Client: The target is 5-formyltetrahydrofolate cyclo-ligase from Bacteroidaceae.

Target sequence: MSQNNETKIDSYITALMTVYSPATNESDATHWFSTEDVYEAIKKIDPGTSVSLEDVYNSLLMGGFRFQPRPGTLGCEFRWMFKQK

Starting nanobody: EVQLLESGGGEVQPGGSLRLSCAASGFELEDNLMSWYRQAPGKQREWVSYIGPNGDHTYAESVKGRFTISRDNAKNTLYLQMSSLRAEDTAVYYCAKNDEALFLKSSDGEEGVWGQGTLVTVKP

This is the structural model for those sequences.
Amino acid sequence: MSQNNETKIDSYITALMTVYSPATNESDATHWFSTEDVYEAIKKIDPGTSVSLEDVYNSLLMGGFRFQPRPGTLGCEFRWMFKQK
Amino acid sequence: EVQLLESGGGEVQPGGSLRLSCAASGFELEDNLMSWYRQAPGKQREWVSYIGPNGDHTYAESVKGRFTISRDNAKNTLYLQMSSLRAEDTAVYYCAKNDEALFLKSSDGEEGVWGQGTLVTVKP
């Protein structure tokens, strides 16, 4: 059950990585997505998915993506740093 | 009641080290997103570091390589180990329990829980 969700989420993250790579610092980041933004993109591909927000969070971490507040904010809006290929 | 109490601030010479502590009560530190922030006089609050439930952590570029965030789950205490301190590190340091919505969702304006702060002064 959890392995099936992990297998599905891994395939979605792999698909994302055909367009994006993890940004390692602020200057490399071309896009700043919330966990919910990524989750909503997955739901557009697979509306019936049982993948949770926490599944997305964990898979992005395992994919090498880094998470921090966007520069120039008060530091409360955490986003994933993506670099468009 | 959720409470955060910072300690460990003080006066230190450039190049020195301090360890800040944040004792948490009313919730389990290990299940939550915890951050350190700082605010120098006359300046806007600045995020310093976070640690997540999985032990994932990130640092602001200005402190990367010099500061280390950690936690002791048995003591329900968050730490910030600061080394190679510089004059620009002078600030009141706050720990914060970030709201889960700020972390998992595109939420704005939700309050976190903040400590009262501890002053770090780096003298010439």

Consultant: All structures and binding changes here are computed predictions, with no measurement to confirm them.

Client: Numbering each chain sequentially, what happens with isoleucine in place of the binder's Tyr50 and tyrosine in place of its Leu104?

Consultant: Predicted binding is reduced. Originally, Tyr50 in CDR2 rests against target Phe67 and Phe78, while Leu104 in CDR3 meets target Tyr57 and shares a backbone hydrogen bond with target Glu36. The variant cannot be placed reliably, and neither mutation can be blamed alone.

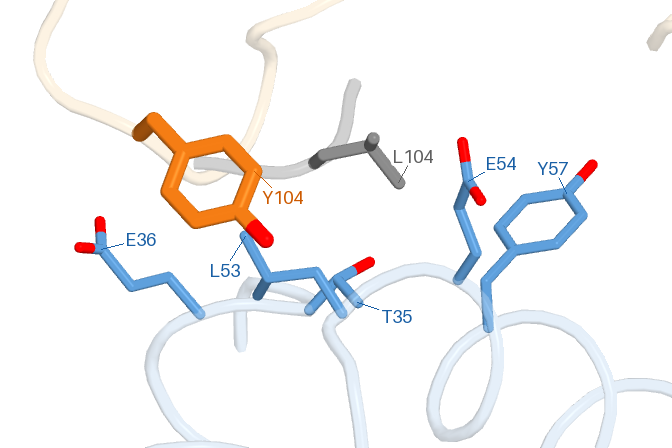
Tyrosine in place of Leu104, overlaid on the earlier pose near target Glu36 and Tyr57, with the old side chain gray, the new orange and the target blue. Here and below, any dashes link polar atoms that lie close in one sampled model; the discussion ignores those that don't recur across predictions.

Client: And threonine in place of Gly52?

Consultant: It underperforms in silico. Gly52 grazes target Tyr57, so there may be little room for a side chain, though the new arrangement is uncertain.

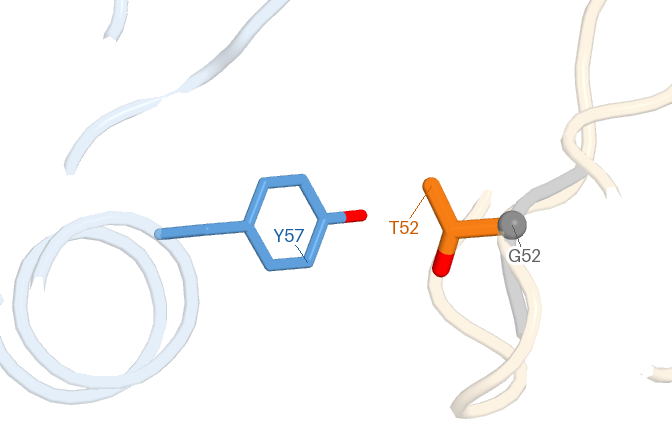
Threonine in place of Gly52, overlaid on the earlier pose beside target Tyr57.

Client: What about tryptophan in place of Thr58 and asparagine in place of Glu100?

Consultant: The calculation disfavors them. Thr58 hydrogen-bonds to the backbone of target Phe67, whereas Glu100 has no lasting contact. No dependable pose emerges, but a bulky ring could disrupt that bond.

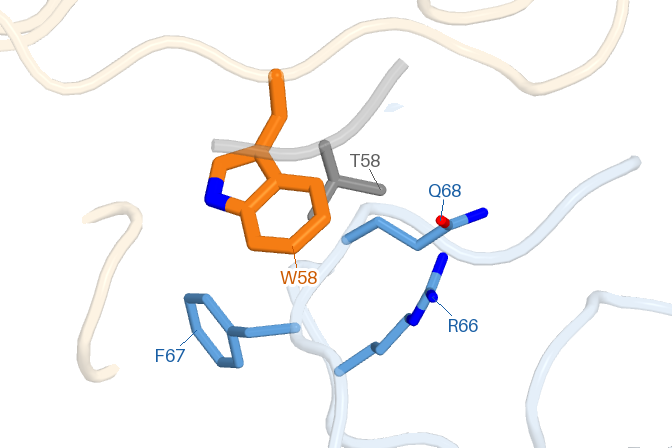
Tryptophan in place of Thr58, near target Arg66, Phe67 and Gln68.

Client: Tryptophan in place of both Leu33 and Asp56?

Consultant: Predicted binding is reduced. Leu33 has no steady partner here, but Asp56 hydrogen-bonds to target Tyr57 and lies against target Leu61. Losing that acceptor may matter, although the variant's placement is unresolved.

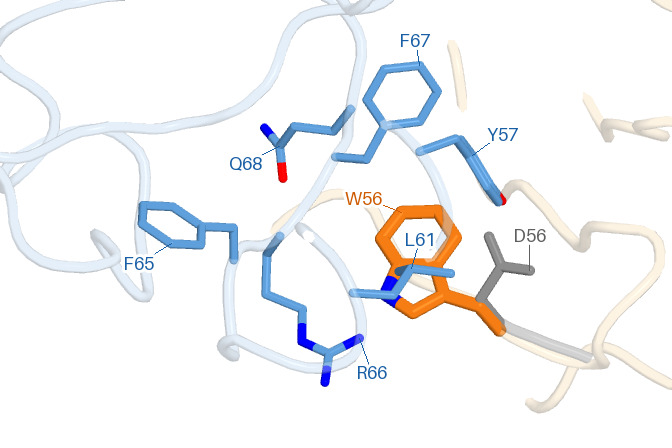
Tryptophan in place of Asp56, overlaid on the earlier pose near target Tyr57 and Leu61.

Client: Tyrosine in place of Leu102, with isoleucine in place of Phe103?

Consultant: This variant outperforms the start in silico and becomes the current lead. The contacts don't explain why. Position 102 lets go of target Cys76, while 103 loses its backbone hydrogen bond to target Thr35 and its packing against target Tyr57, and now only brushes target Phe67.

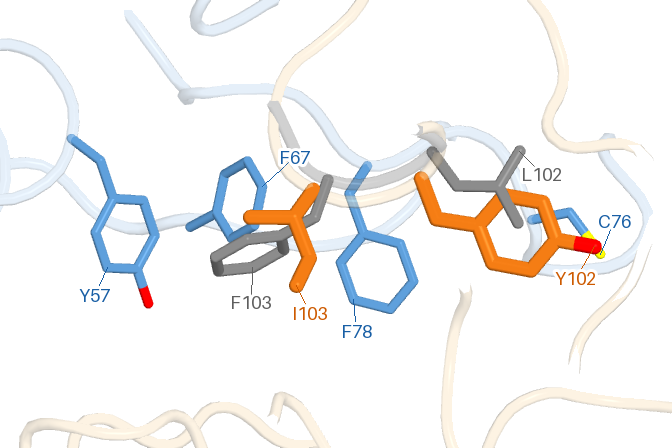
Tyrosine in place of Leu102 and isoleucine in place of Phe103, with target Tyr57, Phe67 and Cys76.

Client: On that lead, leucine in place of Ala101?

Consultant: It is disfavored by the calculation. Ala101 has no stable contact and the variant has no trustworthy pose, so the cause is unclear.

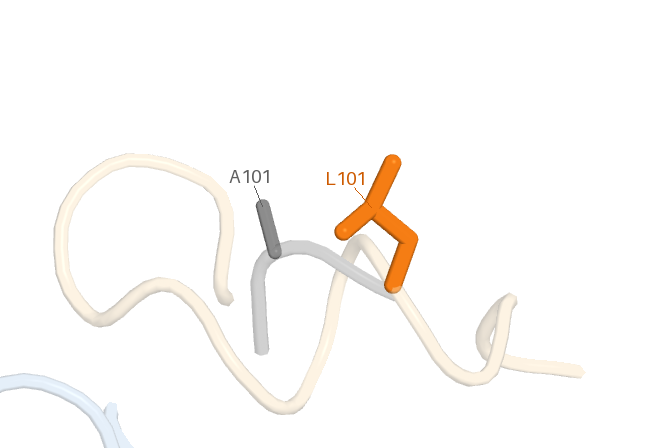
Leucine in place of Ala101, overlaid on the earlier pose with no target residue nearby.

Client: How does threonine in place of Gly52 fare in this background?

Consultant: Predicted binding is again reduced. Glycine still skims target Tyr57, and threonine again leaves the placement uncertain. The same result in two backgrounds suggests a need for glycine's small size or backbone freedom.

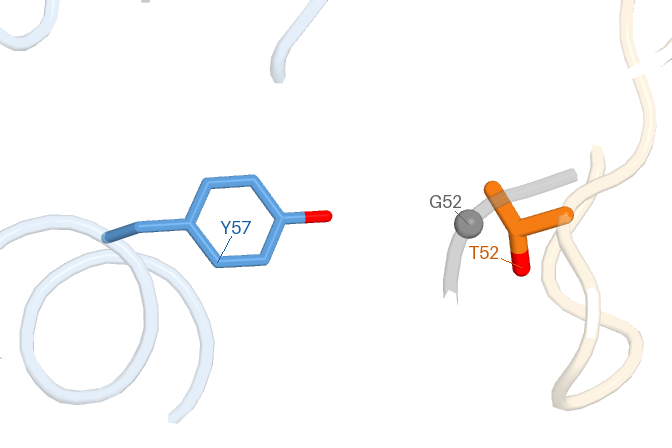
Threonine in place of Gly52, beside target Tyr57.

Client: Phenylalanine in place of both Tyr50 and Tyr102?

Consultant: That underperforms by a wide margin in silico. Tyr50 lies against target Phe67 and Phe78, while Tyr102 has no regular partner. Each loses only a hydroxyl, yet no convincing complex results, which those contacts don't account for.

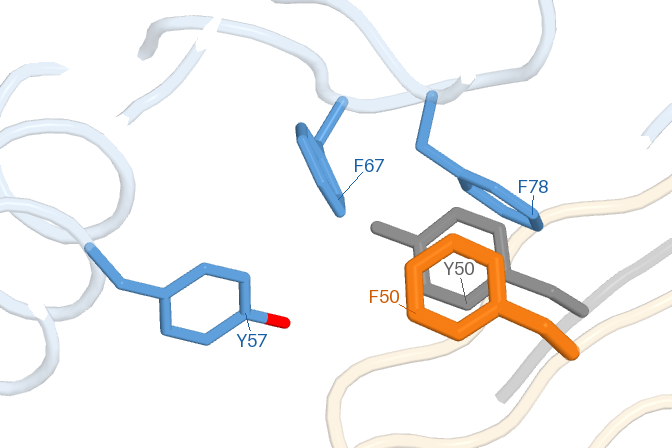
Phenylalanine in place of Tyr50, near target Tyr57, Phe67 and Phe78.

Client: Isoleucine in place of Thr58 and aspartate in place of Leu104?

Consultant: Predicted binding is greatly reduced. Isoleucine lacks a hydroxyl to offer the backbone of target Phe67, and aspartate brings charge where leucine nestles among target Thr35, Leu53 and Tyr57. Either could be costly, but the new contacts are unknown.

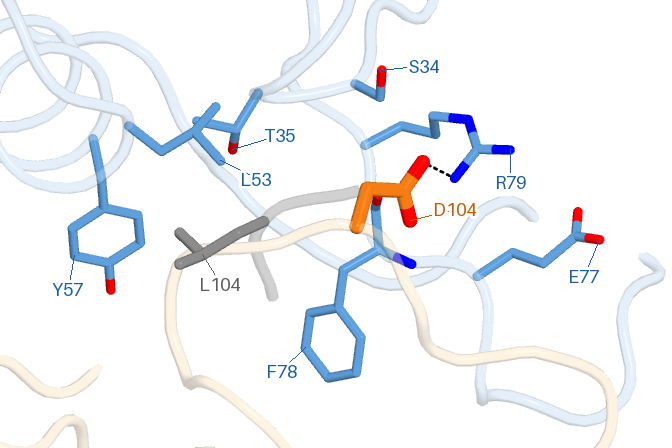
Aspartate in place of Leu104, near target Thr35, Leu53 and Tyr57.

Client: Serine in place of Asn98 and valine in place of Leu104?

Consultant: The calculation disfavors the pair. Position 98 stops touching target Phe78, and Val104 trades leucine's helix contacts for glancing ones along target Cys76 to Arg79. Binder Tyr102 reaches target Tyr57, apparently too little compensation.

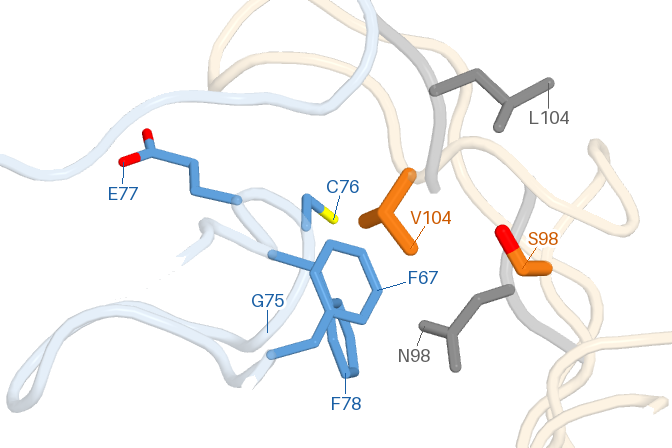
Serine in place of Asn98 and valine in place of Leu104 near target Phe78, with the old binder overlaid on the new pose.

Client: Tyrosine in place of Asp108?

Consultant: It underperforms in silico. Asp108 sits against target Glu77, so removing its like charge might seem helpful. The variant has no reliable pose, however, and perhaps the large ring fits poorly.

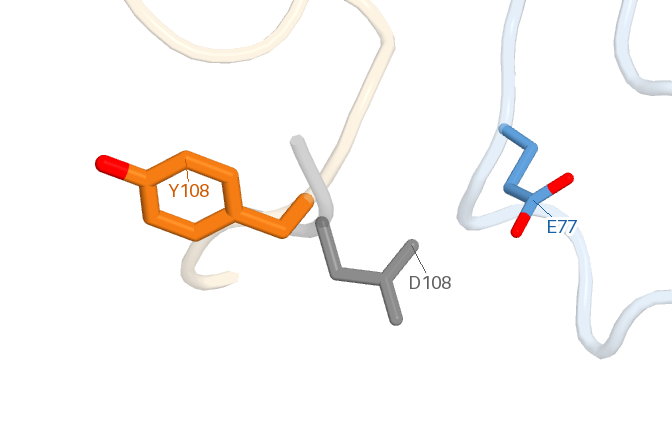
Tyrosine in place of Asp108, beside target Glu77.

Client: Leucine in place of Asn54 and serine in place of Leu104?

Consultant: Predicted binding is improved, making this the current lead. Position 54 swaps a hydrogen bond with target Asn58 for packing against it. Ser104 leaves the target's helices and hydrogen-bonds to the backbone of target Phe78. Meanwhile, binder Ala101 settles against target Tyr57, and binder Tyr102 against target Leu53 and Glu54. CDR3 appears to reseat itself, though neither mutation earns the credit alone.

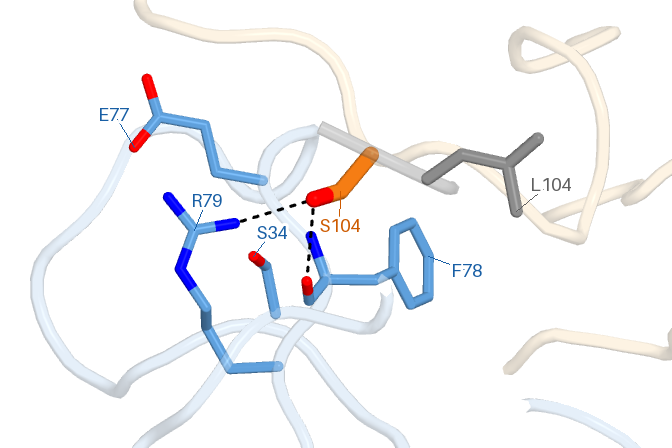
Serine in place of Leu104 near target Phe78, with the old binder overlaid on the new pose.

Client: Phenylalanine in place of Gly112?

Consultant: The calculation favors it, and it becomes the current lead. Glycine has no persistent contact, whereas the ring covers target Cys76. That nonpolar contact plausibly outweighs the one lost between binder Trp47 and target Phe78.

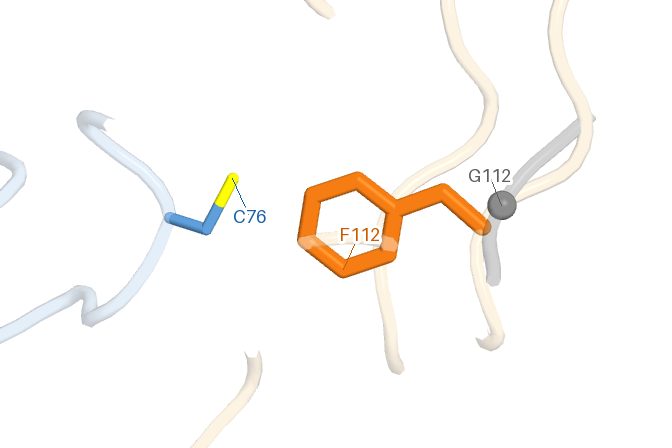
Phenylalanine in place of Gly112, beside target Cys76.

Client: Leucine in place of Asp108?

Consultant: Predicted binding is essentially unchanged, so the lead keeps aspartate. Both side chains merely graze target Leu74 and Cys76, probably too lightly for their chemistry to matter.

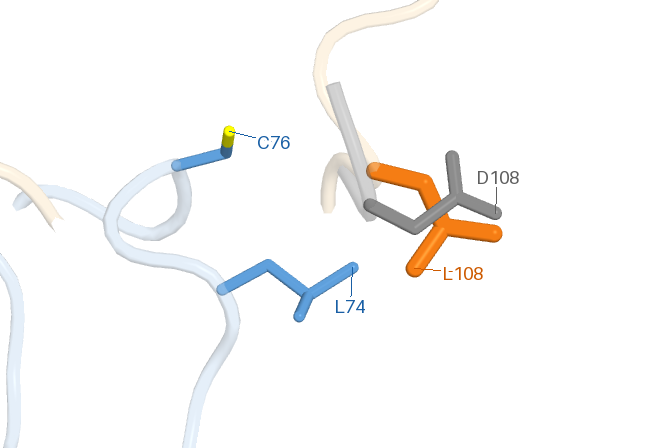
Leucine in place of Asp108, near target Leu74 and Cys76.

Client: In CDR1, tyrosine in place of Leu33 and phenylalanine in place of Ser35?

Consultant: They are strongly disfavored by the calculation. Leu33 by now rests on target Phe67 and Phe78. Tyrosine meets target Tyr57 instead, while Phe35 presses on target Phe78, which serine only brushes. Despite some new hydrogen bonds, binder Leu54, Asp56 and Asn98 each lose a contact, suggesting that the larger rings crowd the interface.

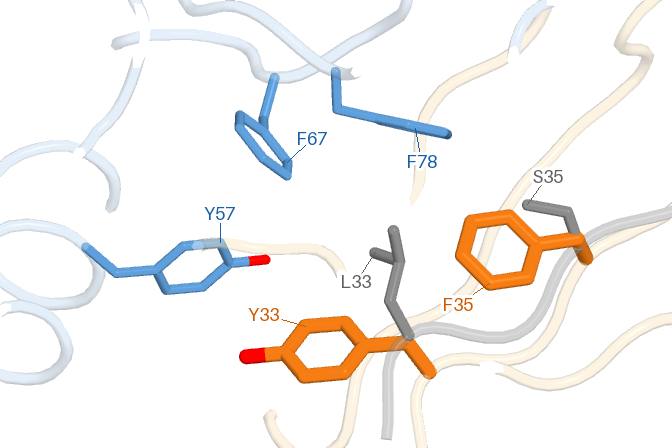
Tyrosine in place of Leu33 and phenylalanine in place of Ser35, with target Tyr57, Phe67 and Phe78.

Client: Aspartate in place of Tyr102 and glycine in place of Ser107?

Consultant: Predicted binding is reduced. Tyr102 spans target Leu53, Glu54 and Tyr57, whereas aspartate holds none of them and may be repelled by the glutamate. Position 107 touches only lightly either way, though glycine could loosen the loop.

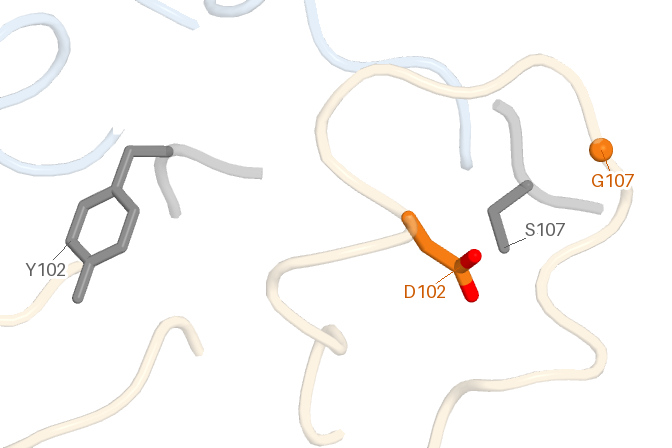
Aspartate in place of Tyr102 and glycine in place of Ser107, with the old binder overlaid on the new pose.

Client: Leucine in place of Ser104, again with glycine in place of Ser107?

Consultant: This underperforms in silico. Ser104 now only skirts target Ser34, Glu36 and Arg79, while leucine lies against target Phe67 and Phe78. That added packing doesn't explain the result, and Gly107, still at the edge, may contribute.

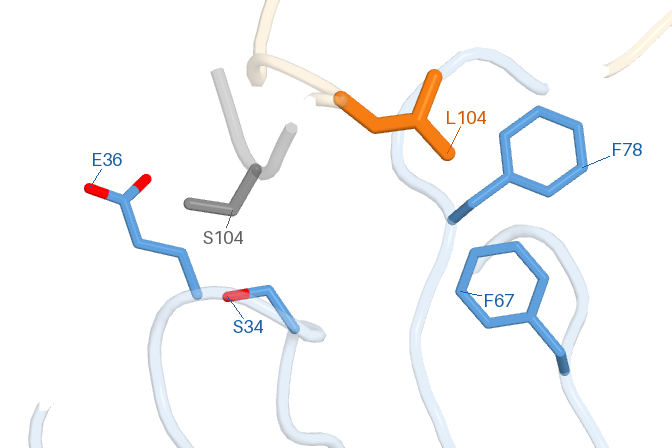
Leucine in place of Ser104, with target Ser34, Glu36, Phe67 and Phe78.

Client: Threonine in place of Ser107 and asparagine in place of Asp108?

Consultant: The variant roughly ties with the current lead in silico and is not carried forward. Thr107 sits more snugly on target Cys76 and binder His57 gains a backbone hydrogen bond to target Arg66, while Asn108 stays marginal. Extra contacts need not bring a predicted gain.

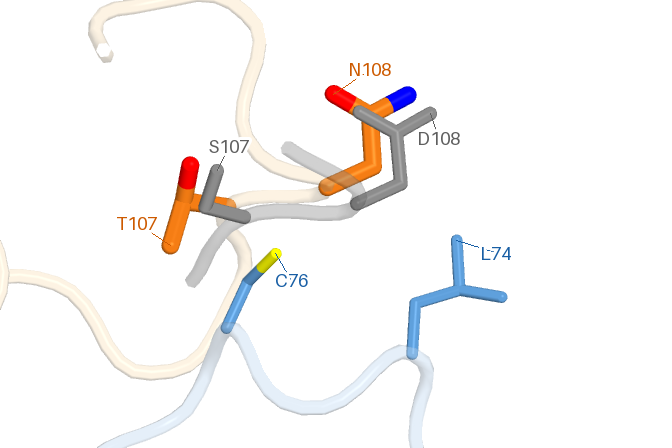
Threonine in place of Ser107 and asparagine in place of Asp108, near target Leu74 and Cys76.

Client: Histidine in place of Asp56, with glycine in place of Ser107?

Consultant: Predicted binding is sharply reduced. Histidine stays against target Leu61 but loses aspartate's hydrogen bond and packing with target Tyr57. Binder Tyr50 replaces Thr58 in bonding to the backbone of target Phe67, and binder Lys64 nears the like-charged target Arg66. A disturbed CDR2 seems likely, though Gly107 may share the blame.

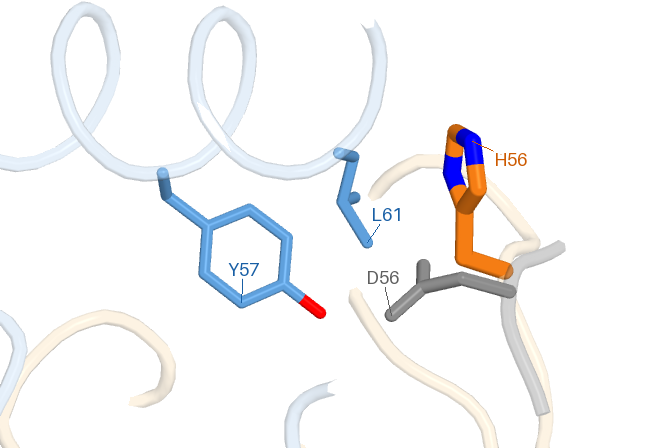
Histidine in place of Asp56, near target Tyr57 and Leu61.

Client: Which design is best overall?

Consultant: The current lead, carrying Leu54, Tyr102, Ile103, Ser104 and Phe112. It far outperforms the start in silico, with moderate confidence in its modelled interface.

Final sequence: EVQLLESGGGEVQPGGSLRLSCAASGFELEDNLMSWYRQAPGKQREWVSYIGPLGDHTYAESVKGRFTISRDNAKNTLYLQMSSLRAEDTAVYYCAKNDEAYISKSSDGEEFVWGQGTLVTVKP

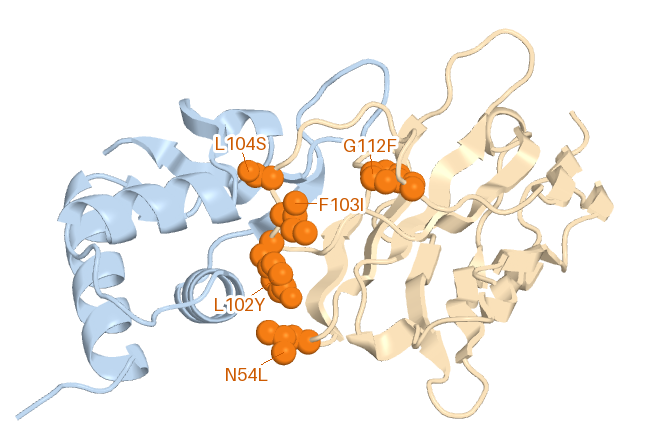
The final complex, with the target pale blue, the binder pale orange and the side chains that differ from the start as orange spheres.

Client: What does this target want from a binder?

Consultant: The predictions favor covering target Phe67 and Phe78 with binder Leu33, Tyr50 and Asn98, beside a small hydrogen-bonding residue like Thr58. Along the target helix from Leu53 to Leu61, they favor an acceptor at binder Asp56, nonpolar packing from Leu54 and Ala101, and tyrosine at 102. The target's Gly75 and Cys76 loop suits aromatics: binder Tyr37 and Trp47 in the framework, plus Phe112, the only gain traced to a single mutation.

They also favor keeping binder Gly52 and Ala101 small and, more tentatively, serine at 104, while 108 tolerates leucine or asparagine in the final design. The calculations argue against bulky rings at binder 33, 35, 56 and 58, aspartate at 102 or 104, and glycine at 107, although each of those warnings rests on paired mutations.